A methionine on one strand of the target, an SCP2 domain-containing protein from Polyangia, offers its flexible, greasy side chain to the CDR2 and CDR3 loops of a nanobody. Around it lie small residues, stretches of accessible backbone and several charges.

Target sequence: MNDRSNPDHVRVLSRLADYSALAAHLSALGLRQAATMSWTPGSTPDCAEWRGDGVTVQFETDFDTGLKTLTVDGEIEDGWADGLDLMTVAEAELLIGSADKGEALIGLAAARILGAPELEEAVKMRLLDPDFDIGGEAAMAISDIHSRNRRRKRL

Starting nanobody: EVQLQASGGGLVQAGGSLRLSCAASGRTSSNSIMAWFRQAPGKEREFVTAILGDRGLTSYTDSVKGRFTISRDNAKNTVYLEMNSLKPEDTAVYYCATADNIRLGDIEEASGYDYWGQGTQVTVSS

The predicted pose of the binder on its target:
């Protein structure tokens, strides 16, 4: 598990992101795949560590939500994520509003990391969801969005 | 404190199969990792496979993929290694190891593991 608190070191991948495209991107940056794990033997990795000179990039898929993240430890060039299939605020908003429970949970988990004020109204609409998992995730996402908005105002 | 008991080694002809067991006693967490390493004569201990957590996230070194299968019986706190299509180059002492908190990048590193079982010899004749 990555122990980083800096939000600029964590990126959220689109739910449609493809591991082989991610691997090609990281390889083109000079990183080497050091470790992988999967829930289904023979499948593409669900978790992976990539290493370069003075840097590691951790790819993780959350078991409960399915959210895909990249976490950087060390120094990496600006623009390293250019061209990656990152989750946008628009994609997250669409997922939060989805009737599909799996999609809603991914969108809400993404909102926690993105922390974008633009997502607040979509997340609020899920606070009253009768599904306990969705309502609980929405409550945590609201808390995270508000916490980041307070930090921005102090700056 | 955790103690590990590895068993199931033996002599087998090339193409044969063996099943190793590693029973853990003592307290382990639901996020513990259990791994198999092996050491051939004159070589360093090398990673073979690992299984992480109660939900069974696994990793395999390339040379054993498709031939070896790691599995875990959480009720017995026991890990199994089913080895099929054995080759003479699989000949080694096999060690099981565990750690309660391990970073993904450390799973293939012997130094990342806290507790080790005694080895069990696997010999594959040609």
């Amino acid at each position: 598990m990555n122990d980083r608190s800096n939000p600029d070191h964590v990126r959220v991948l689109s739910r449609l992101a493809d591991y082989s495209a991610l691997a090609a991107h990281l390889s083109a940056l000079g990183l080497r795949q050091a470790a992988t794990m999967s829930w289904t033997p023979g499948s593409t990795p669900d978790c992976a560590e990539w290493r370069g000179d003075g840097v590691t990039v951790q790819f993780e898929t959350d078991f409960d939500t399915g959210l895909k993240t990249l976490t950087v430890d060390g120094e990496i060039e600006d623009g390293w994520a250019d061209g990656l299939d990152l989750m946008t605020v628009a994609e997250a908003e669409l997922l939060i509003g989805s009737a599909d429970k799996g999609e809603a949970l991914i969108g809400l988990a993404a909102a926690r990391i993105l922390g974008a004020p633009e997502l607040e109204e979509a997340v609020k609409m899920r606070l009253l969801d009768p599904d306990f998992d969705i309502g609980g995730e929405a409550a945590m996402a609201i808390s995270d969005i508000h916490s980041r908005n307070r930090r921005r105002k102090r700056l | 404190e955790v103690q590990l008991q590895a068993s199931g080694g033996g002599l087998v002809q090339a193409g044969g199969s063996l099943r190793l067991s590693c029973a853990a006693s003592g307290r382990t967490s639901s996020n513990s990792i259990m791994a198999w390493f092996r050491q051939a004569p004159g070589k360093e201990r090398e990673f073979v496979t690992a299984i992480l957590g109660d939900r069974g996230l696994t990793s395999y070194t390339d040379s054993v993929k498709g031939r070896f299968t790691i599995s875990r019986d959480n009720a017995k706190n026991t890990v199994y290694l089913e080895m099929n299509s054995l080759k003479p180059e699989d000949t080694a002492v096999y060690y099981c190891a565990t750690a309660d908190n391990i970073r993904l990048g450390d799973i293939e590193e012997a130094s990342g593991y806290d507790y080790w079982g005694q080895g069990t010899q696997v010999t594959v004749s040609s």

Every structure and outcome here comes from computation, and none from an experiment. Numbering runs sequentially along each chain, with no antibody scheme.

The methionine is the target's M37, and the binder's L52, L57, S59, L104 and I107 gather around it. Each variant is compared with the running best, at first the starting design. Substitutions always refer to the binder.

What happens with T58I+S59L? In CDR2, T58 hydrogen-bonds to the backbone of the target's S38, while S59 bonds to the backbone of the target's T36 and rests against M37. The variant is predicted to bind more weakly, and it has no reliable docked position. Both new side chains lack a hydroxyl, so lost hydrogen bonding is a likely cause, though neither can be blamed individually.

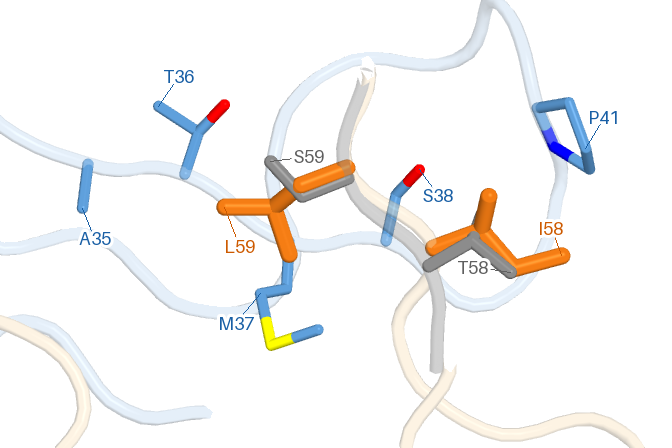
T58I+S59L overlaid on the earlier pose near target T36, M37 and S38, with old side chains gray, new ones orange and target residues blue. In every panel, a dashed line is a polar contact in that particular model; a bond that most other predictions lack is treated as absent in the text.

How does R55Y+L104R fare? R55 in CDR2 lies against the target's F63 and forms a salt bridge with its D64, and L104 in CDR3 contacts target M37, C47, A48 and E49. Predicted binding is reduced, with the nanobody's placement uncertain. Tyrosine cannot keep the salt bridge, and arginine brings charge to a partly greasy patch, so either might be responsible.

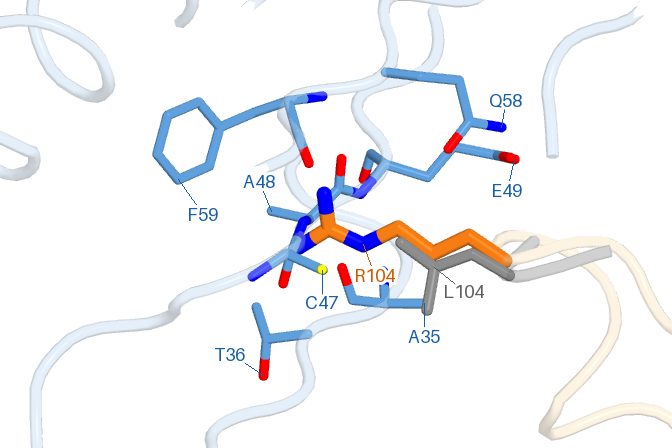
L104R overlaid on the earlier pose, beside target C47, A48 and E49.

Would A50F help, given that the CDR2 alanine only grazes the target's M37? This variant is predicted to bind more weakly, and no clear arrangement of the complex emerges. A light contact need not mean spare room: the ring probably crowds the methionine or the binder residues around it.

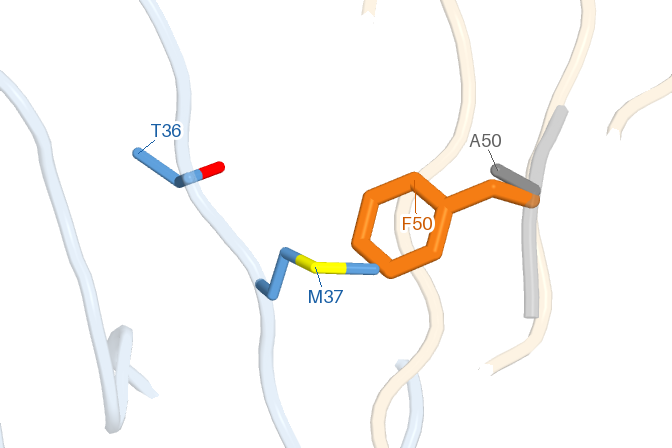
A50F overlaid on the earlier pose, near target T36 and M37.

What about S59I alone? The serine both touches the target's M37 and bonds to the backbone of its T36. Predicted binding is reduced, and the docking is unsettled. Isoleucine might seem a natural neighbor for methionine, but this result and the earlier leucine suggest that the position needs the hydroxyl, the small size or both.

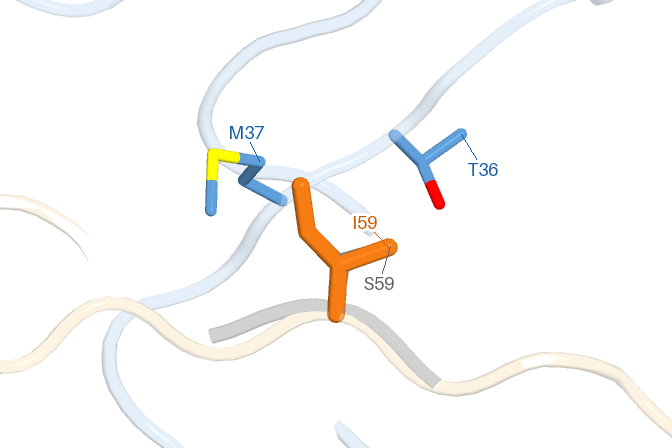
S59I overlaid on the earlier pose, next to target T36 and M37.

Where does D54P+G105A lead? D54 in CDR2 has no lasting contact with the target, whereas G105 in CDR3 hydrogen-bonds through its backbone to target E49 and R51. The pair is predicted to bind more weakly, without a dependable binding mode. Both substitutions restrict backbone shape, so either loop could be distorted.

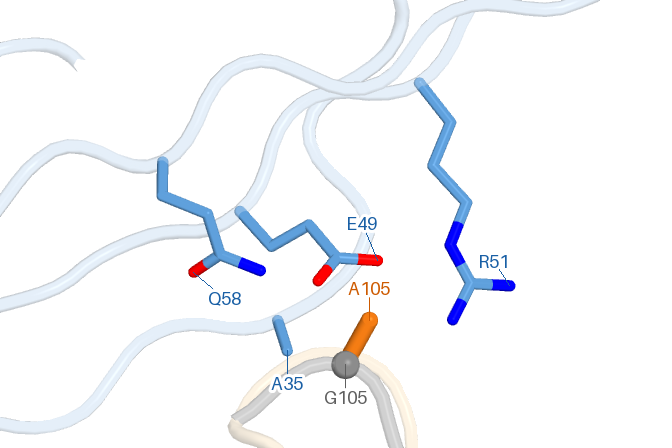
G105A overlaid on the earlier pose, near target A35, E49 and R51.

How does G105W do at that same glycine, whose backbone meets the target's E49 and R51? Predicted binding is reduced, and the nanobody cannot be placed with confidence. Glycine lets a loop turn tightly and approach a surface closely, and tryptophan plausibly prevents both.

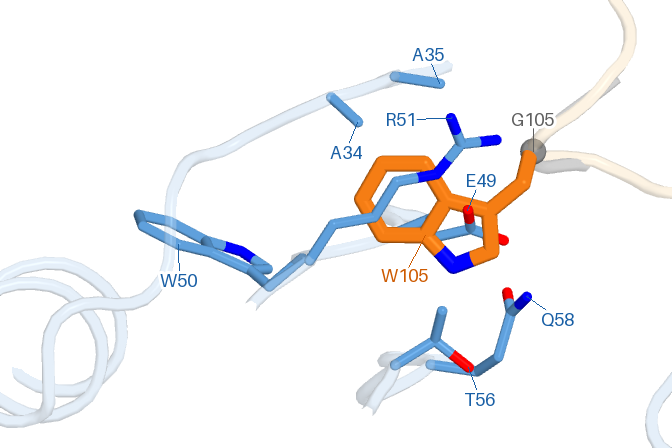
G105W overlaid on the earlier pose, among target A34, A35, E49 and R51.

What comes of T58N+R103N? T58 is bonded to the backbone of the target's S38, and R103 in CDR3 makes no steady contact in this design. The variant is predicted to bind more weakly, its orientation left in doubt. Asparagine is polar but may not reproduce threonine's hydrogen-bond geometry, and the change at 103 may also contribute.

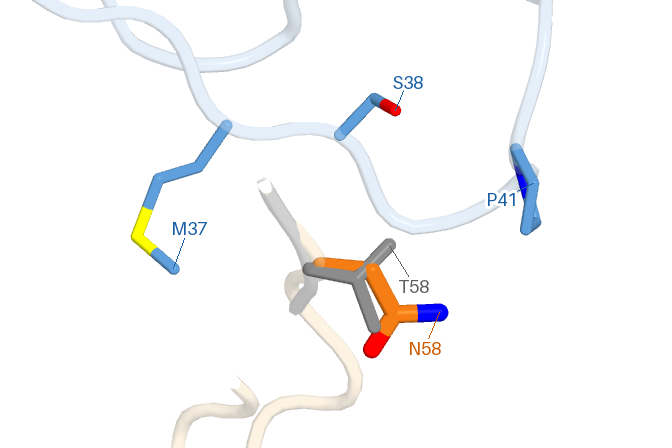
T58N overlaid on the earlier pose, near target M37, S38 and P41.

What does T58L+L104F do? It replaces the threonine at the target's S38 and the leucine that lies across target M37, C47, A48 and E49. Predicted binding is reduced, with no trustworthy pose from which to read contacts. The missing hydroxyl or the wider ring could each account for this.

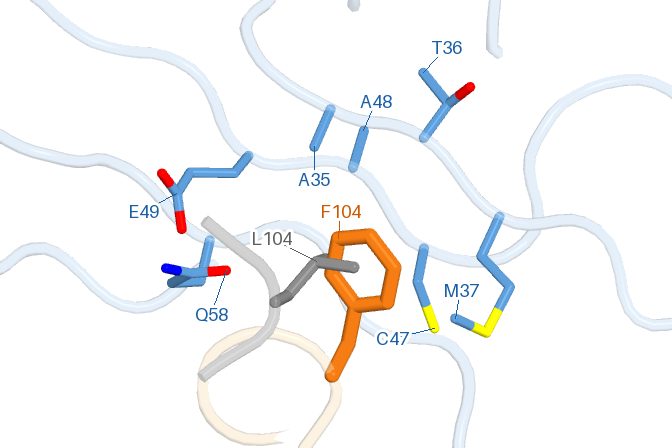
L104F with target M37, C47, A48 and E49 around it.

And what of L52K+L104I? L52 in CDR2 rests on the target's M37, as does L104, which also reaches target C47, A48 and E49. This variant is predicted to bind much more tightly and becomes the running best. K52 still lies against M37, presumably through the hydrocarbon part of its side chain. I104 now contacts target A35 and M37, and the binder's R103 gains a salt bridge with target E49, while G105 touches the target only lightly. Isoleucine branches closer to the backbone than leucine and may reseat CDR3, leaving E49 available to the arginine. The two substitutions arrive together, however, so they share the credit.

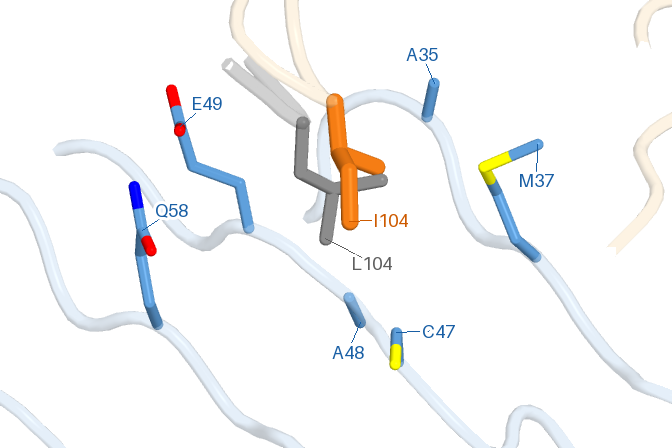
L104I amid target A35, M37, C47 and E49.

What follows from R103I on this new background? The arginine pairs with the target's E49 and hydrogen-bonds to its T56, but it also sits near the like charge of target R51. Predicted binding is reduced. The isoleucine merely brushes E49 and R51, which suggests that the salt bridge and hydrogen bond are worth more than any relief from repulsion.

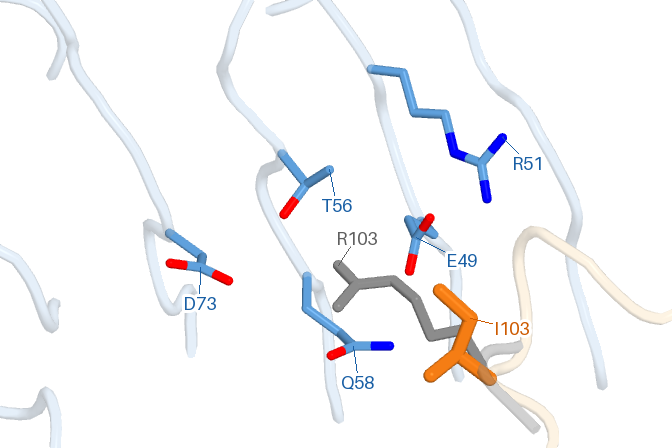
R103I facing target E49, R51 and T56.

How about G56I, at a CDR2 glycine that only skims the target's S38 and W39? The variant is predicted to bind far more weakly, and its docking becomes unreliable. So slight a contact does not explain the loss. The loop may depend on a backbone shape that glycine adopts easily, or it may have no space for a branched side chain.

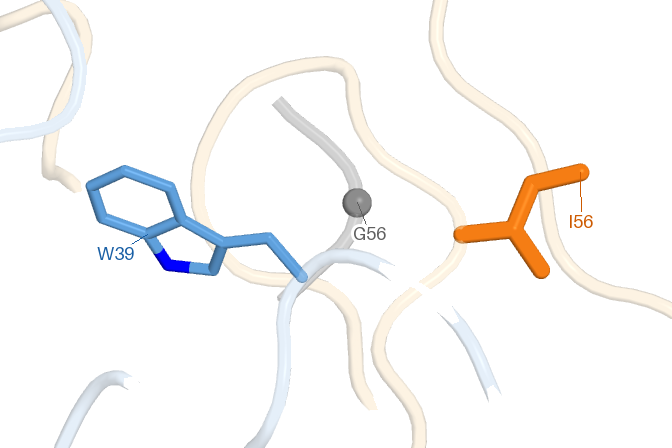
G56I beside target W39.

What is the effect of R55E+G105S? R55 still meets the target's F63 and D64, and G105 sits lightly against target A34, A35, E49 and R51. Predicted binding is sharply reduced, and no well-defined complex results. Glutamate would face D64 with a like charge, and serine adds a side chain where there was none. Either could do the damage.

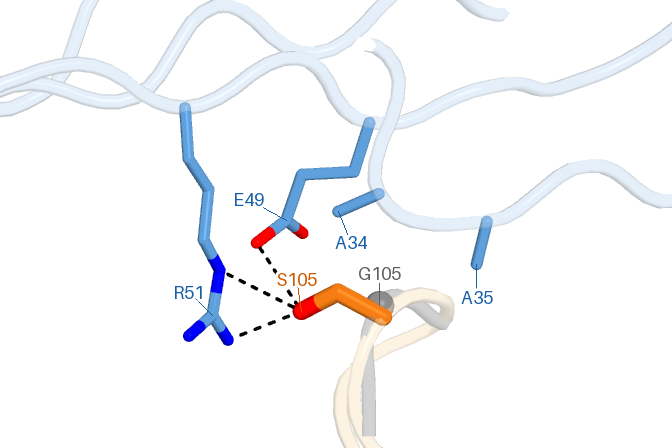
G105S near target A34, A35, E49 and R51.

Does A50L+T58V suit the site? A50 is at the fringe of the target's M37, and T58 holds the backbone of its S38. The pair is predicted to bind much more weakly, with no convincing placement. Valine has nearly threonine's shape but no hydroxyl, which makes a lost hydrogen bond a tempting explanation. Yet enlarging A50 was unfavorable on its own with phenylalanine, and leucine may crowd it too.

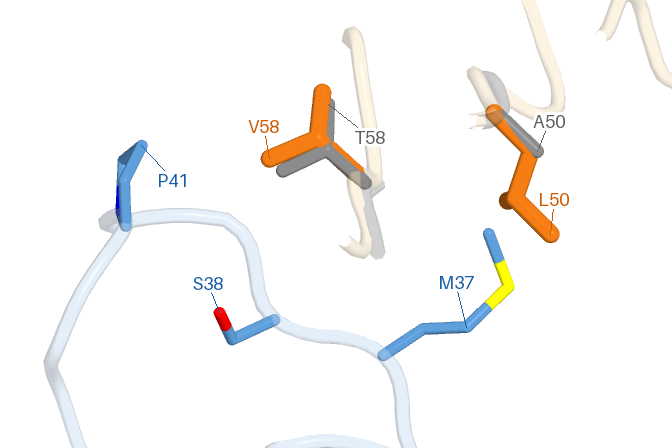
A50L+T58V overlaid on the earlier pose, near target M37, S38 and P41.

What happens when R103Y+I107F puts aromatic rings into CDR3? R103 engages the target's E49 and T56, and I107 nestles against its A35 and M37. Predicted binding is greatly reduced, and the position of the nanobody is uncertain. Tyrosine gives up the charge pairing, and phenylalanine may be too broad for the space that isoleucine fills.

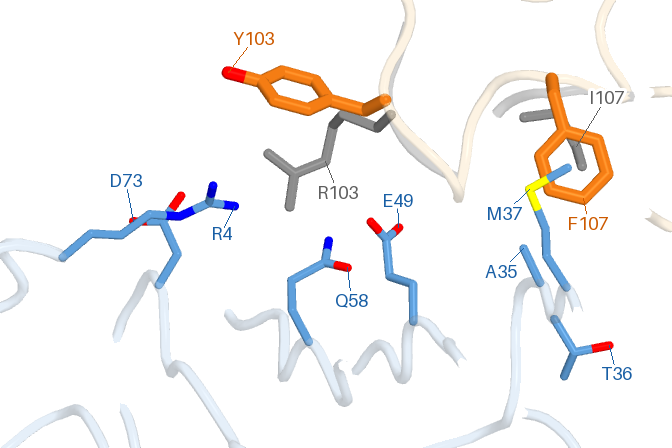
R103Y+I107F with target A35, M37 and E49 nearby.

How does L57W+G105R compare? L57 in CDR2 fits against the target's M37, S38, W39 and C47, while G105 just reaches the area around its E49 and R51. The variant is predicted to bind far more weakly and lacks a credible pose. Tryptophan could overfill the leucine's niche, and arginine could crowd the other loop, even with an acidic partner nearby.

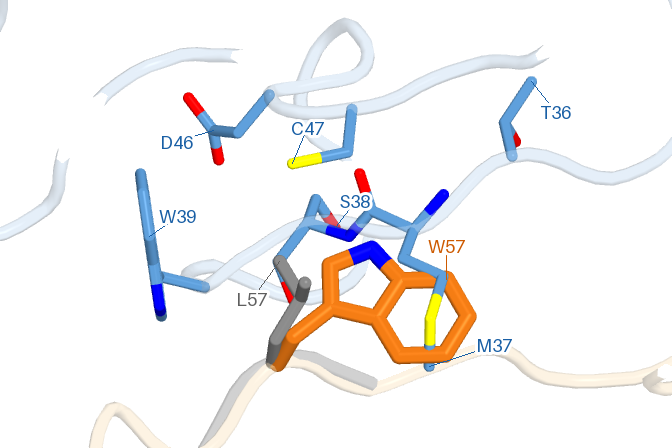
L57W overlaid on the earlier pose, among target M37, S38, W39 and C47.

What about G105A by itself, adding a methyl group where the glycine grazes target A34, A35, E49 and R51? Predicted binding is sharply reduced, and the docking again cannot be trusted. Here the glycine is the only thing changed, and even the smallest side chain is costly. Together with the other variants at this position, that points to a need for glycine's backbone freedom or its close approach.

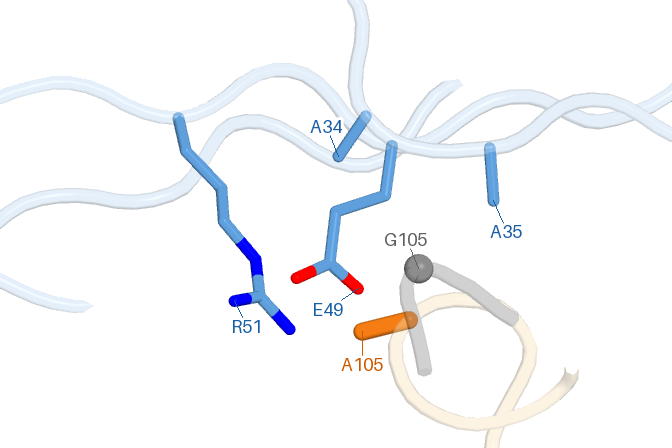
G105A beside target A34, A35, E49 and R51.

What does E108Y bring to a CDR3 position where the glutamate has no consistent contact with the target? It is predicted to bind more tightly and becomes the running best. The tyrosine lies against the target's A35 and hydrogen-bonds to the backbone of its T36, and the binder's G105 regains a backbone hydrogen bond to target E49. Tyrosine probably suits this spot because its ring can cover a small nonpolar side chain while its hydroxyl reaches the strand's backbone. Removing a negative charge may also help.

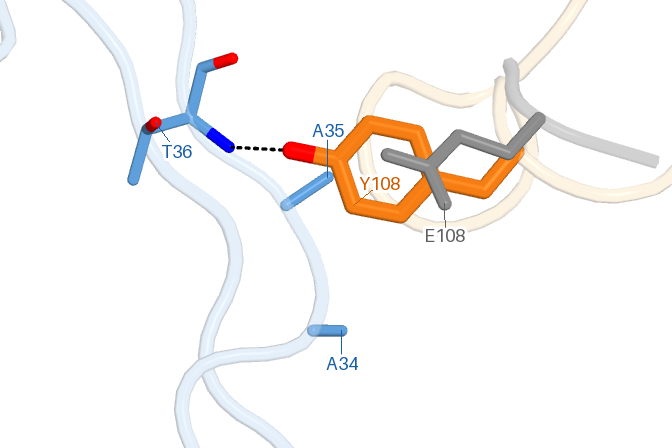
E108Y next to target A34, A35 and T36.

The best design overall carries L52K+L104I+E108Y. It is predicted to bind much more tightly than the start, although confidence in its modelled interface is only moderate.

Final nanobody: EVQLQASGGGLVQAGGSLRLSCAASGRTSSNSIMAWFRQAPGKEREFVTAIKGDRGLTSYTDSVKGRFTISRDNAKNTVYLEMNSLKPEDTAVYYCATADNIRIGDIYEASGYDYWGQGTQVTVSS

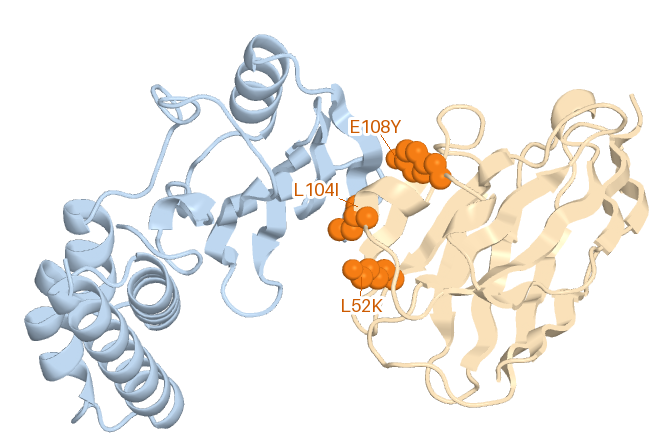
The whole final complex, with the target pale blue, the binder pale orange and the side chains that differ from the start as orange spheres.

The predictions favor a binder that surrounds the target's M37 with aliphatic surface, supplied here by L57, I104, I107 and probably the stem of K52. They also favor hydrogen bonds to the backbone of the same strand: the binder's T58 to target S38, and its S59 and Y108 to target T36, with the tyrosine ring covering target A35. Small hydroxyl-bearing residues look preferable at 58 and 59, though only 59 was changed on its own.

Around this center, the modelled interface matches charges. The binder's R103 pairs with target E49, its D106 with target R51, and its R55 with target D64 while resting on F63. Of these, R103 has the most direct support, and D106 was never varied. The binder's framework residue Y60 adds a contact with target P41.

The predictions argue against replacing the binder's G56 or G105, enlarging A50, or trading S59 and R103 for greasy side chains. Aromatic rings at 57, 104 and 107 are also suspect, though each came with a second substitution. The added bulk they do favor is at 108, where a previously unengaged position can offer both a ring and a hydrogen bond.